# Fitting a helical minibinder to a bacterial macro domain

The binder covers a surface made mostly of loops, where acidic side chains flank an exposed leucine and methionine. This surface belongs to a bacterial macro domain-containing protein, and the 92-residue minibinder lays two helices across it.

Target sequence: MISISYGNLLEARAEALVNAVNIVGVMGKGIALAFKERFPKNYRLYAAACKVREVRTGQMFVTVVRELGDPHWIVNFPTKQHWRAPSRMEWIVDGLHDLRRLLIEQMVASVAIPALGAGNGGLPWAAVREQIELALGDLEIDILLFAPME

Starting binder: MRAIRRFARYLYRQFVRLFDRAEERGNPALEQLVEESYRQARAQLRQVMELAEEIDRDGGSRRGSRRFERRFAEVIERGDRQIRELERMLDQ

Nothing here is measured in a lab: every structure and outcome comes from a computer prediction of the interface. Each variant is made from, and compared with, the best design so far, called the incumbent. Substitutions always refer to the binder.

## The methionine patch and the acidic edge

Variant 1 combines R2K, A8I, R42T and R46V. Binder Arg2 pairs with target Glu140, Ala8 and Arg42 touch target Met107, and Arg42 also reaches target Glu15. Binder Arg42 and Arg46 hydrogen-bond to the target backbone. The variant ranks far worse and cannot be placed reliably. The shorter threonine and valine probably cannot reach that backbone.

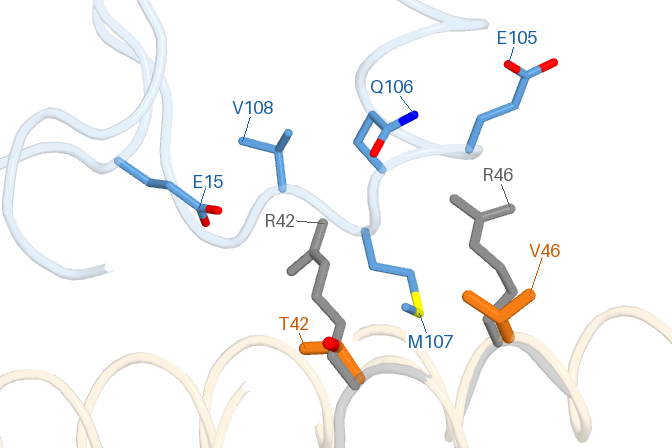
R42T and R46V on the earlier pose near target Glu15, Glu105 and Met107, with old side chains gray, new ones orange and target residues blue. The close-ups each come from a single predicted structure, whose polar contacts are dashed; the text goes by what most predictions agree on, which may be fewer bonds.

Variant 2 makes R5Q, replacing an arginine that only grazes target Leu139 and Glu140. Predicted binding is greatly improved, and this becomes the incumbent. Binder Gln5 rests against target Glu140 and hydrogen-bonds to its backbone. The shorter amide seems to fit well enough to outweigh a lost salt bridge between binder Arg42 and target Glu15.

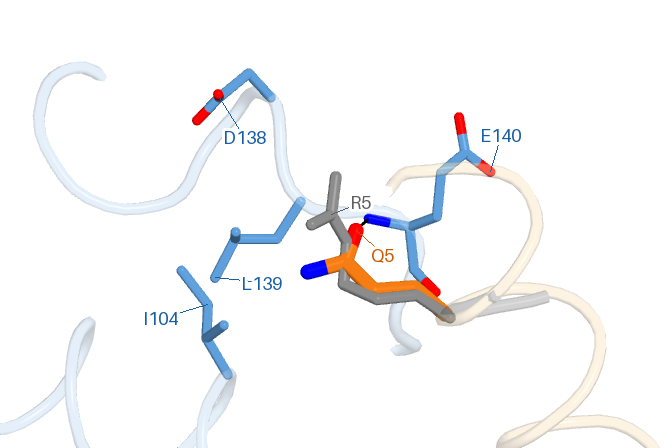
R5Q beside target Leu139 and Glu140.

Variant 3 tries Q5I, F19Y and R42P. Binder Gln5 and Arg42 bond to the target backbone, while Phe19 touches target Leu68. It ranks far worse, with no dependable pose. Isoleucine cannot make glutamine's hydrogen bond, and proline may distort the second helix.

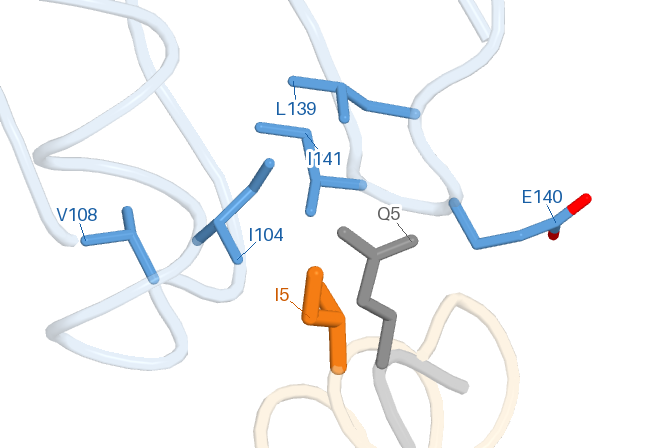
Q5I on the earlier pose near target Glu140 and Ile141.

Variant 4 carries R6Y, A8G and V16L, at positions contacting target Glu140, Met107 and Leu68, respectively. Predicted binding is sharply reduced. Binder Tyr6 and Gly8 find no lasting partners, Leu16 meets target Gly69, and binder Gln5 loses its backbone bond. The missing charge and glycine's flexibility may both loosen the first helix's hold.

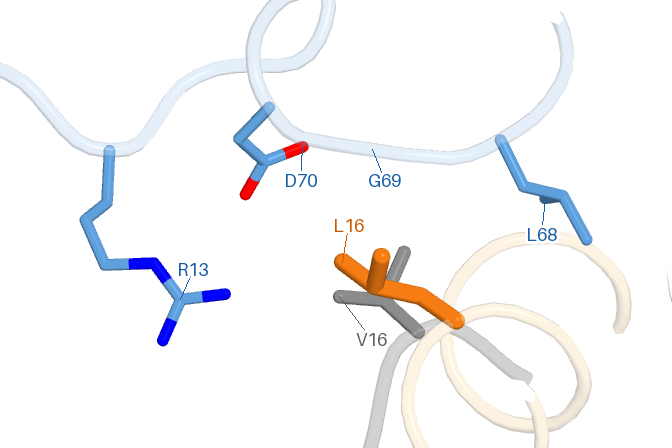
V16L near target Leu68, Gly69 and Asp70.

## The leucine loop and its neighbors

Variant 5, F15W, enlarges a ring lying against target Leu68. It ranks worse. Binder Trp15 makes no persistent contact, and Tyr12 loses its contacts with target Leu68 and Gly69. The bulkier indole probably disturbs how the helix sits on this loop.

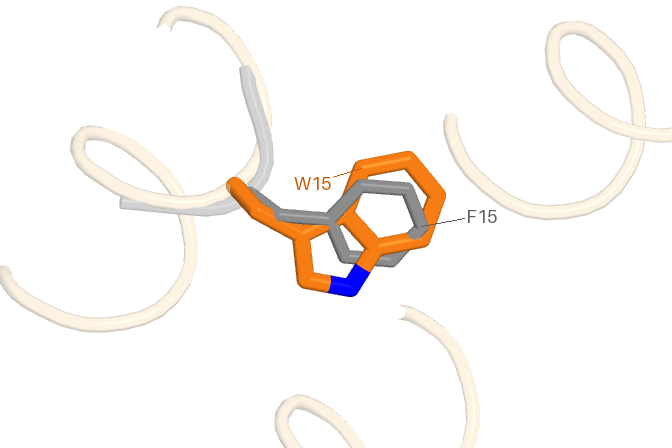
F15W, with the old binder overlaid on the new pose.

Variant 6 brings R13K, Y38H and R42K. Binder Arg13 pairs with target Asp142, Tyr38 touches target Leu68, and Arg42 engages target Gln106 and Met107. It ranks better and becomes the incumbent. The new residues keep those contacts, and binder Lys42 restores the salt bridge to target Glu15. That bridge may explain the gain, although no substitution is tested alone.

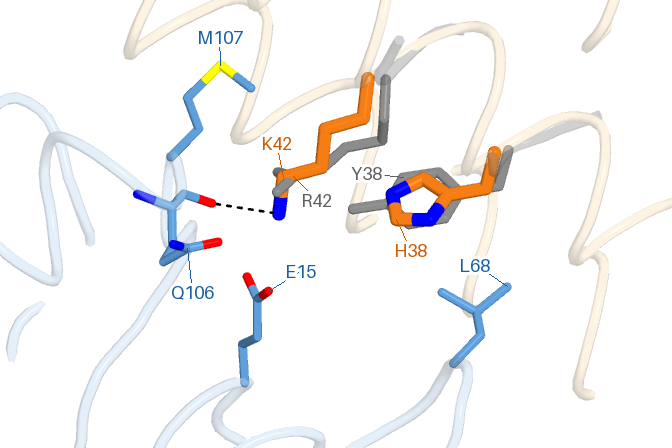
R42K and Y38H with target Glu15, Leu68, Gln106 and Met107.

Variant 7 combines Y12T, E35L, H38T and L45Y. Binder Tyr12 hydrogen-bonds to target Asp70 and the Gly69 backbone. Binder Glu35 and His38 border target Leu68, and Leu45 touches target Met107. Predicted binding is greatly reduced, and the placement is uncertain. Replacing two rings with small threonines plausibly leaves the loop poorly covered.

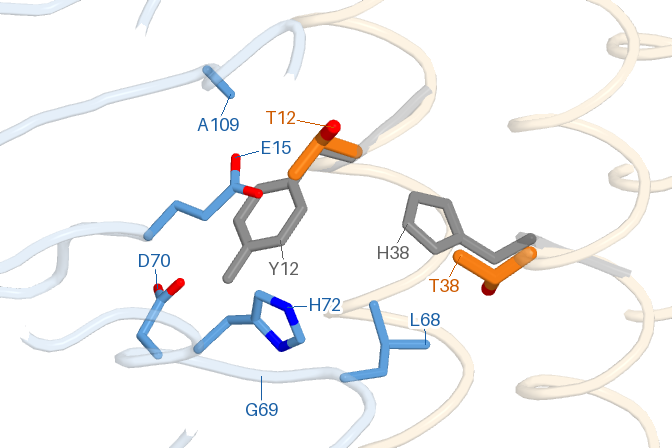
Y12T and H38T on the earlier pose around target Leu68, Gly69 and Asp70.

Variant 8 makes only E35V, where the glutamate lies against target Glu67 and Leu68. Predicted binding is essentially unchanged. Valine keeps both contacts, though binder Met49 leaves target Met107. Position 35 apparently needs no charge to sit here.

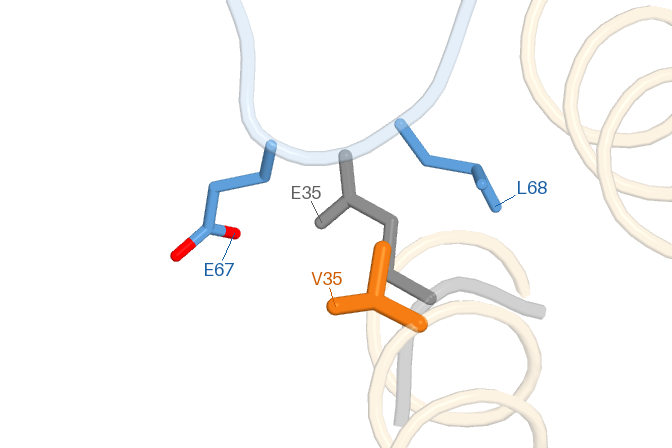
E35V beside target Glu67 and Leu68.

## Charges and packing along both helices

Variant 9 introduces R6F, F19Y, K42R and R46M. Binder Arg6 and Lys42 pair with target Glu140 and Glu15, respectively; binder Phe19 touches target Leu68, and Arg46 bonds to the backbone of target Glu105. The combination ranks worse. Binder Tyr19 keeps its packing and Arg42 gains contact with target Gln106, but both salt bridges and the bond from position 46 disappear, which probably costs more.

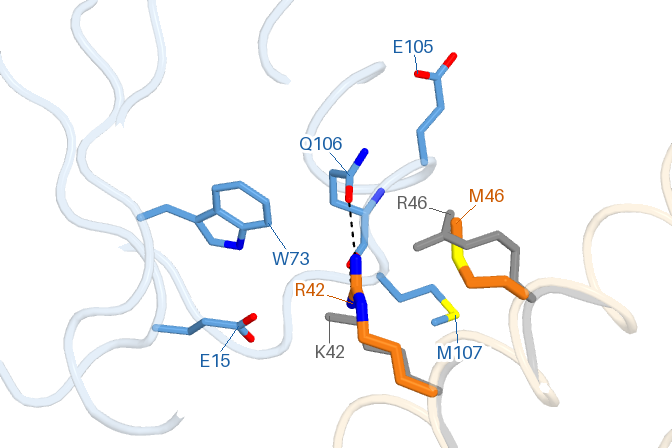
K42R and R46M near target Glu15, Glu105, Gln106 and Met107.

Variant 10 tries A8V, Y12F, E35I and L45K. Binder Tyr12 and Glu35 sit on the target's leucine loop, while Leu45 touches target Met107 and Ala8 just brushes it. The result ranks far worse, without a trustworthy pose. Phenylalanine lacks tyrosine's hydrogen-bonding hydroxyl, and lysine brings charge to a nonpolar contact; either could be responsible.

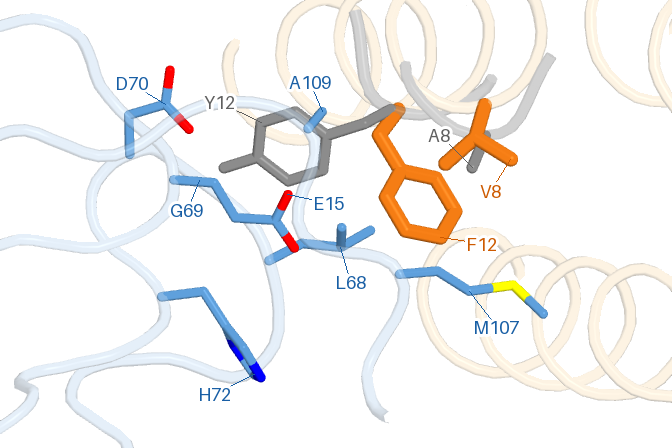
Y12F and A8V near target Gly69, Asp70, Met107 and Ala109.

Variant 11 carries K13R, F15L, R39F and L45M. Binder Lys13 and Arg39 pair with target Asp142 and Glu67, while binder Phe15 and Leu45 meet target Leu68 and Met107. Predicted binding is much reduced, and no clear arrangement emerges. Arginine served at position 13 earlier, so suspicion falls more on the lost charge at 39 or the altered packing.

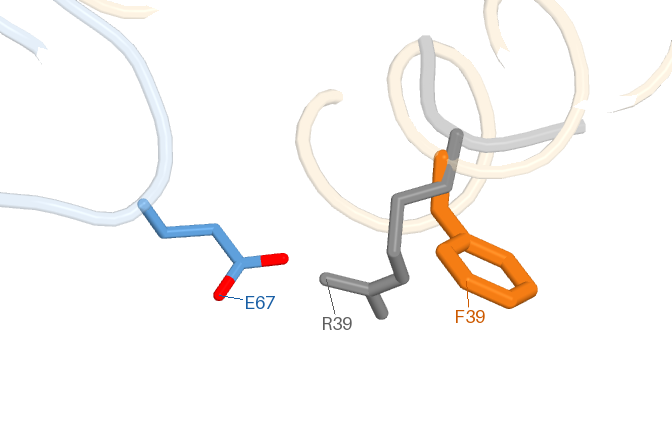
R39F on the earlier pose beside target Glu67.

Variant 12 makes R6W, V16E, K42T and R46K. Binder Arg6 and Lys42 form salt bridges, Val16 touches target Leu68 and Gly69, and binder Arg46 bonds to the target backbone. It ranks far worse and has no reliable placement. Removing two positive charges while adding a negative one likely suits this acidic surface poorly.

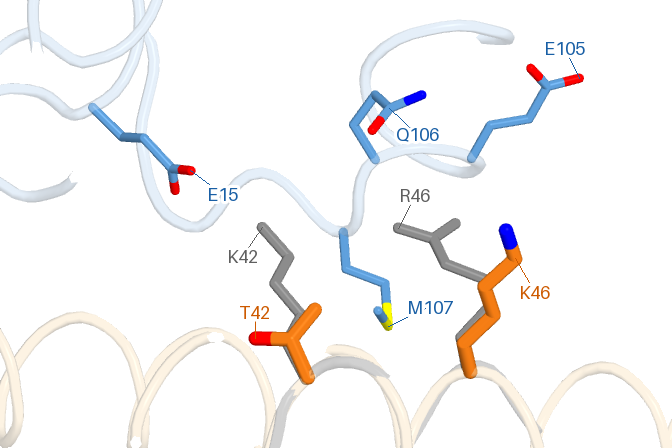
R46K and K42T on the earlier pose near target Glu15, Glu105 and Gln106.

Variant 13 combines R6E, K13G, F15H and R39L. The three basic residues pair with target Glu140, Asp142 and Glu67, and binder Phe15 touches target Leu68. Predicted binding is strongly reduced. Binder Gly13 and Leu39 lose their partners, His15 hardly reaches the leucine, and Glu6 sits against target Glu140. Repulsion and lost pairings probably outweigh a new bridge from binder Arg9 to that glutamate.

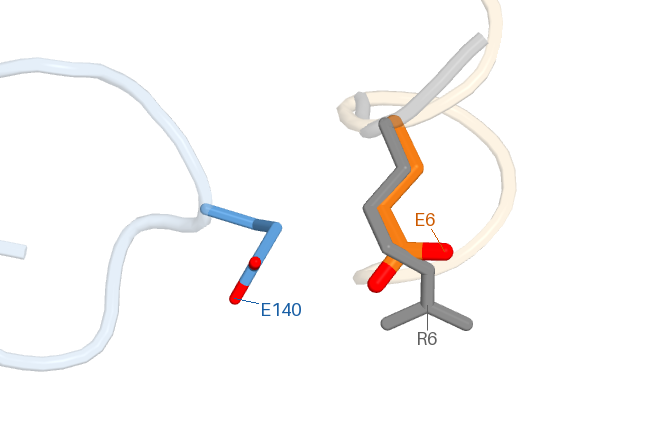
R6E beside target Glu140.

## Around the leucine and methionine

Variant 14 brings V16T, F19L and R46H. Binder Val16 and Phe19 cover target Leu68, with Val16 also touching target Gly69, while binder Arg46 engages target Glu105 and Met107. It ranks far worse. The leucine and methionine stay covered, the glycine contact and the bond from position 46 vanish, and binder Lys42 gains a backbone bond. These modest changes do not explain so large a drop.

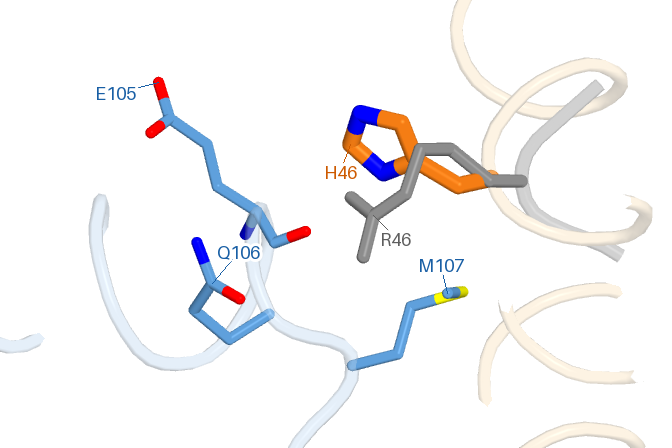
R46H near target Glu105, Gln106 and Met107.

Variant 15 tries F19D, E35L, H38Y and K42R. The first three positions surround target Leu68, and binder Lys42 links target Glu15 with Gln106 and Met107. Predicted binding is greatly reduced, and the binder shifts. Its Asp19 pairs with target Lys41 and Arg66, while its Leu35 and Tyr38 move onto target Val64. Putting a charge in the nonpolar cluster may dislodge it, and the new salt bridges evidently do not compensate.

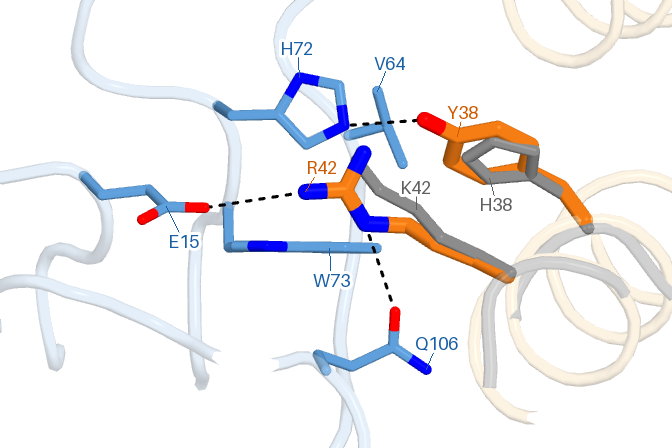
K42R and H38Y near target Glu15, Val64, His72 and Trp73, with the old binder overlaid on the new pose.

Variant 16 introduces A8N, D20A, E35V and R46A. Binder Ala8 skims target Met107 and Ala109, and binder Asp20 skims target Arg13. Binder Glu35 lies on the leucine loop, and Arg46 bonds to the backbone of target Glu105. The variant ranks better and takes over as incumbent.

Binder Asn8 now packs against target Met107 and bonds to its backbone, which binder Lys42 also reaches. Binder Arg9 gains target Glu140 and Ile141. These additions seem to offset losses that include the bond from position 46 and binder Arg39's salt bridge. E35V alone was neutral, so Asn8 is a plausible but unproven source of the gain.

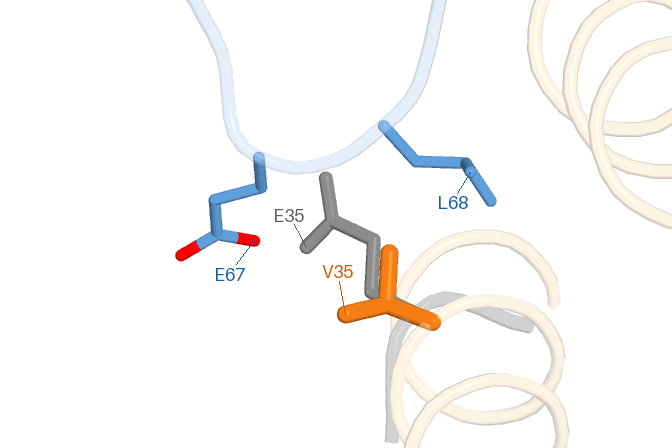
E35V against target Glu67 and Leu68.

Variant 17 carries R9E, Y12N, F19L and M49Y. Binder Arg9 bridges target Glu140 and Asp142, binder Tyr12 and Phe19 hold the leucine loop, and Met49 touches target Met107. It ranks far worse, leaving the pose unresolved. Charge reversal beside the acids and loss of the tyrosine ring are both likely contributors.

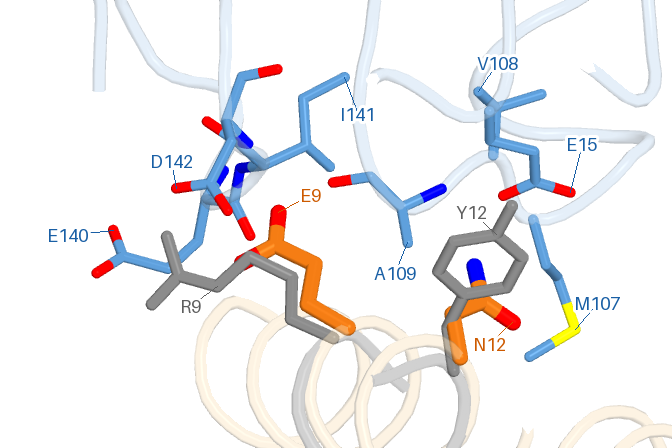
Y12N and R9E on the earlier pose near target Glu15, Ala109, Glu140 and Asp142.

## The whole interface

Variant 16 is the best overall, ranking far better than the start, with a confidently predicted interface. It carries R5Q, A8N, R13K, D20A, E35V, Y38H, R42K and R46A.

Final binder: MRAIQRFNRYLYKQFVRLFARAEERGNPALEQLVVESHRQAKAQLAQVMELAEEIDRDGGSRRGSRRFERRFAEVIERGDRQIRELERMLDQ

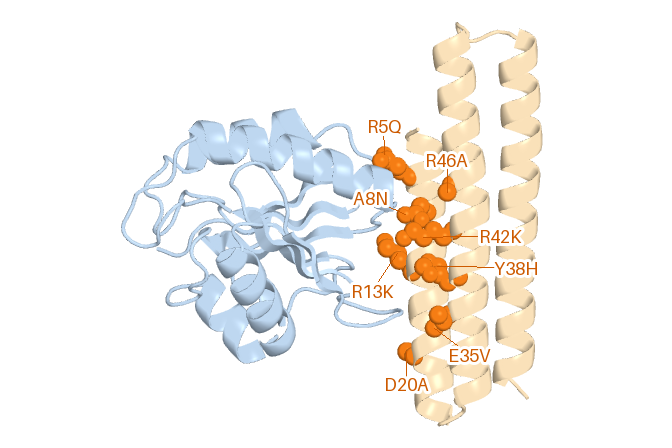
The final complex, with the target pale blue, the binder pale orange and side chains that differ from the start as orange spheres.

The predictions favor basic residues facing the target's acids: binder Arg2, Arg9 and Lys13 at target Glu140 and Asp142, and binder Lys42 at target Glu15. They also favor amides that reach exposed backbone, with direct evidence for binder Gln5 and suggestive evidence for Asn8.

In the preferred design, binder Val16, Phe19, Val35 and His38 surround target Leu68, while binder Leu45 and Met49 cover target Met107. Binder Tyr12 supplies both a ring and a hydroxyl beside target Gly69 and Asp70. Position 35 accepts either glutamate or valine.

The predictions disfavor tryptophan at position 15. Less certainly, because the substitutions come in groups, they argue against acids at positions 6, 9, 16 and 19, against replacing Tyr12, and against glycine or proline within the contacting helices.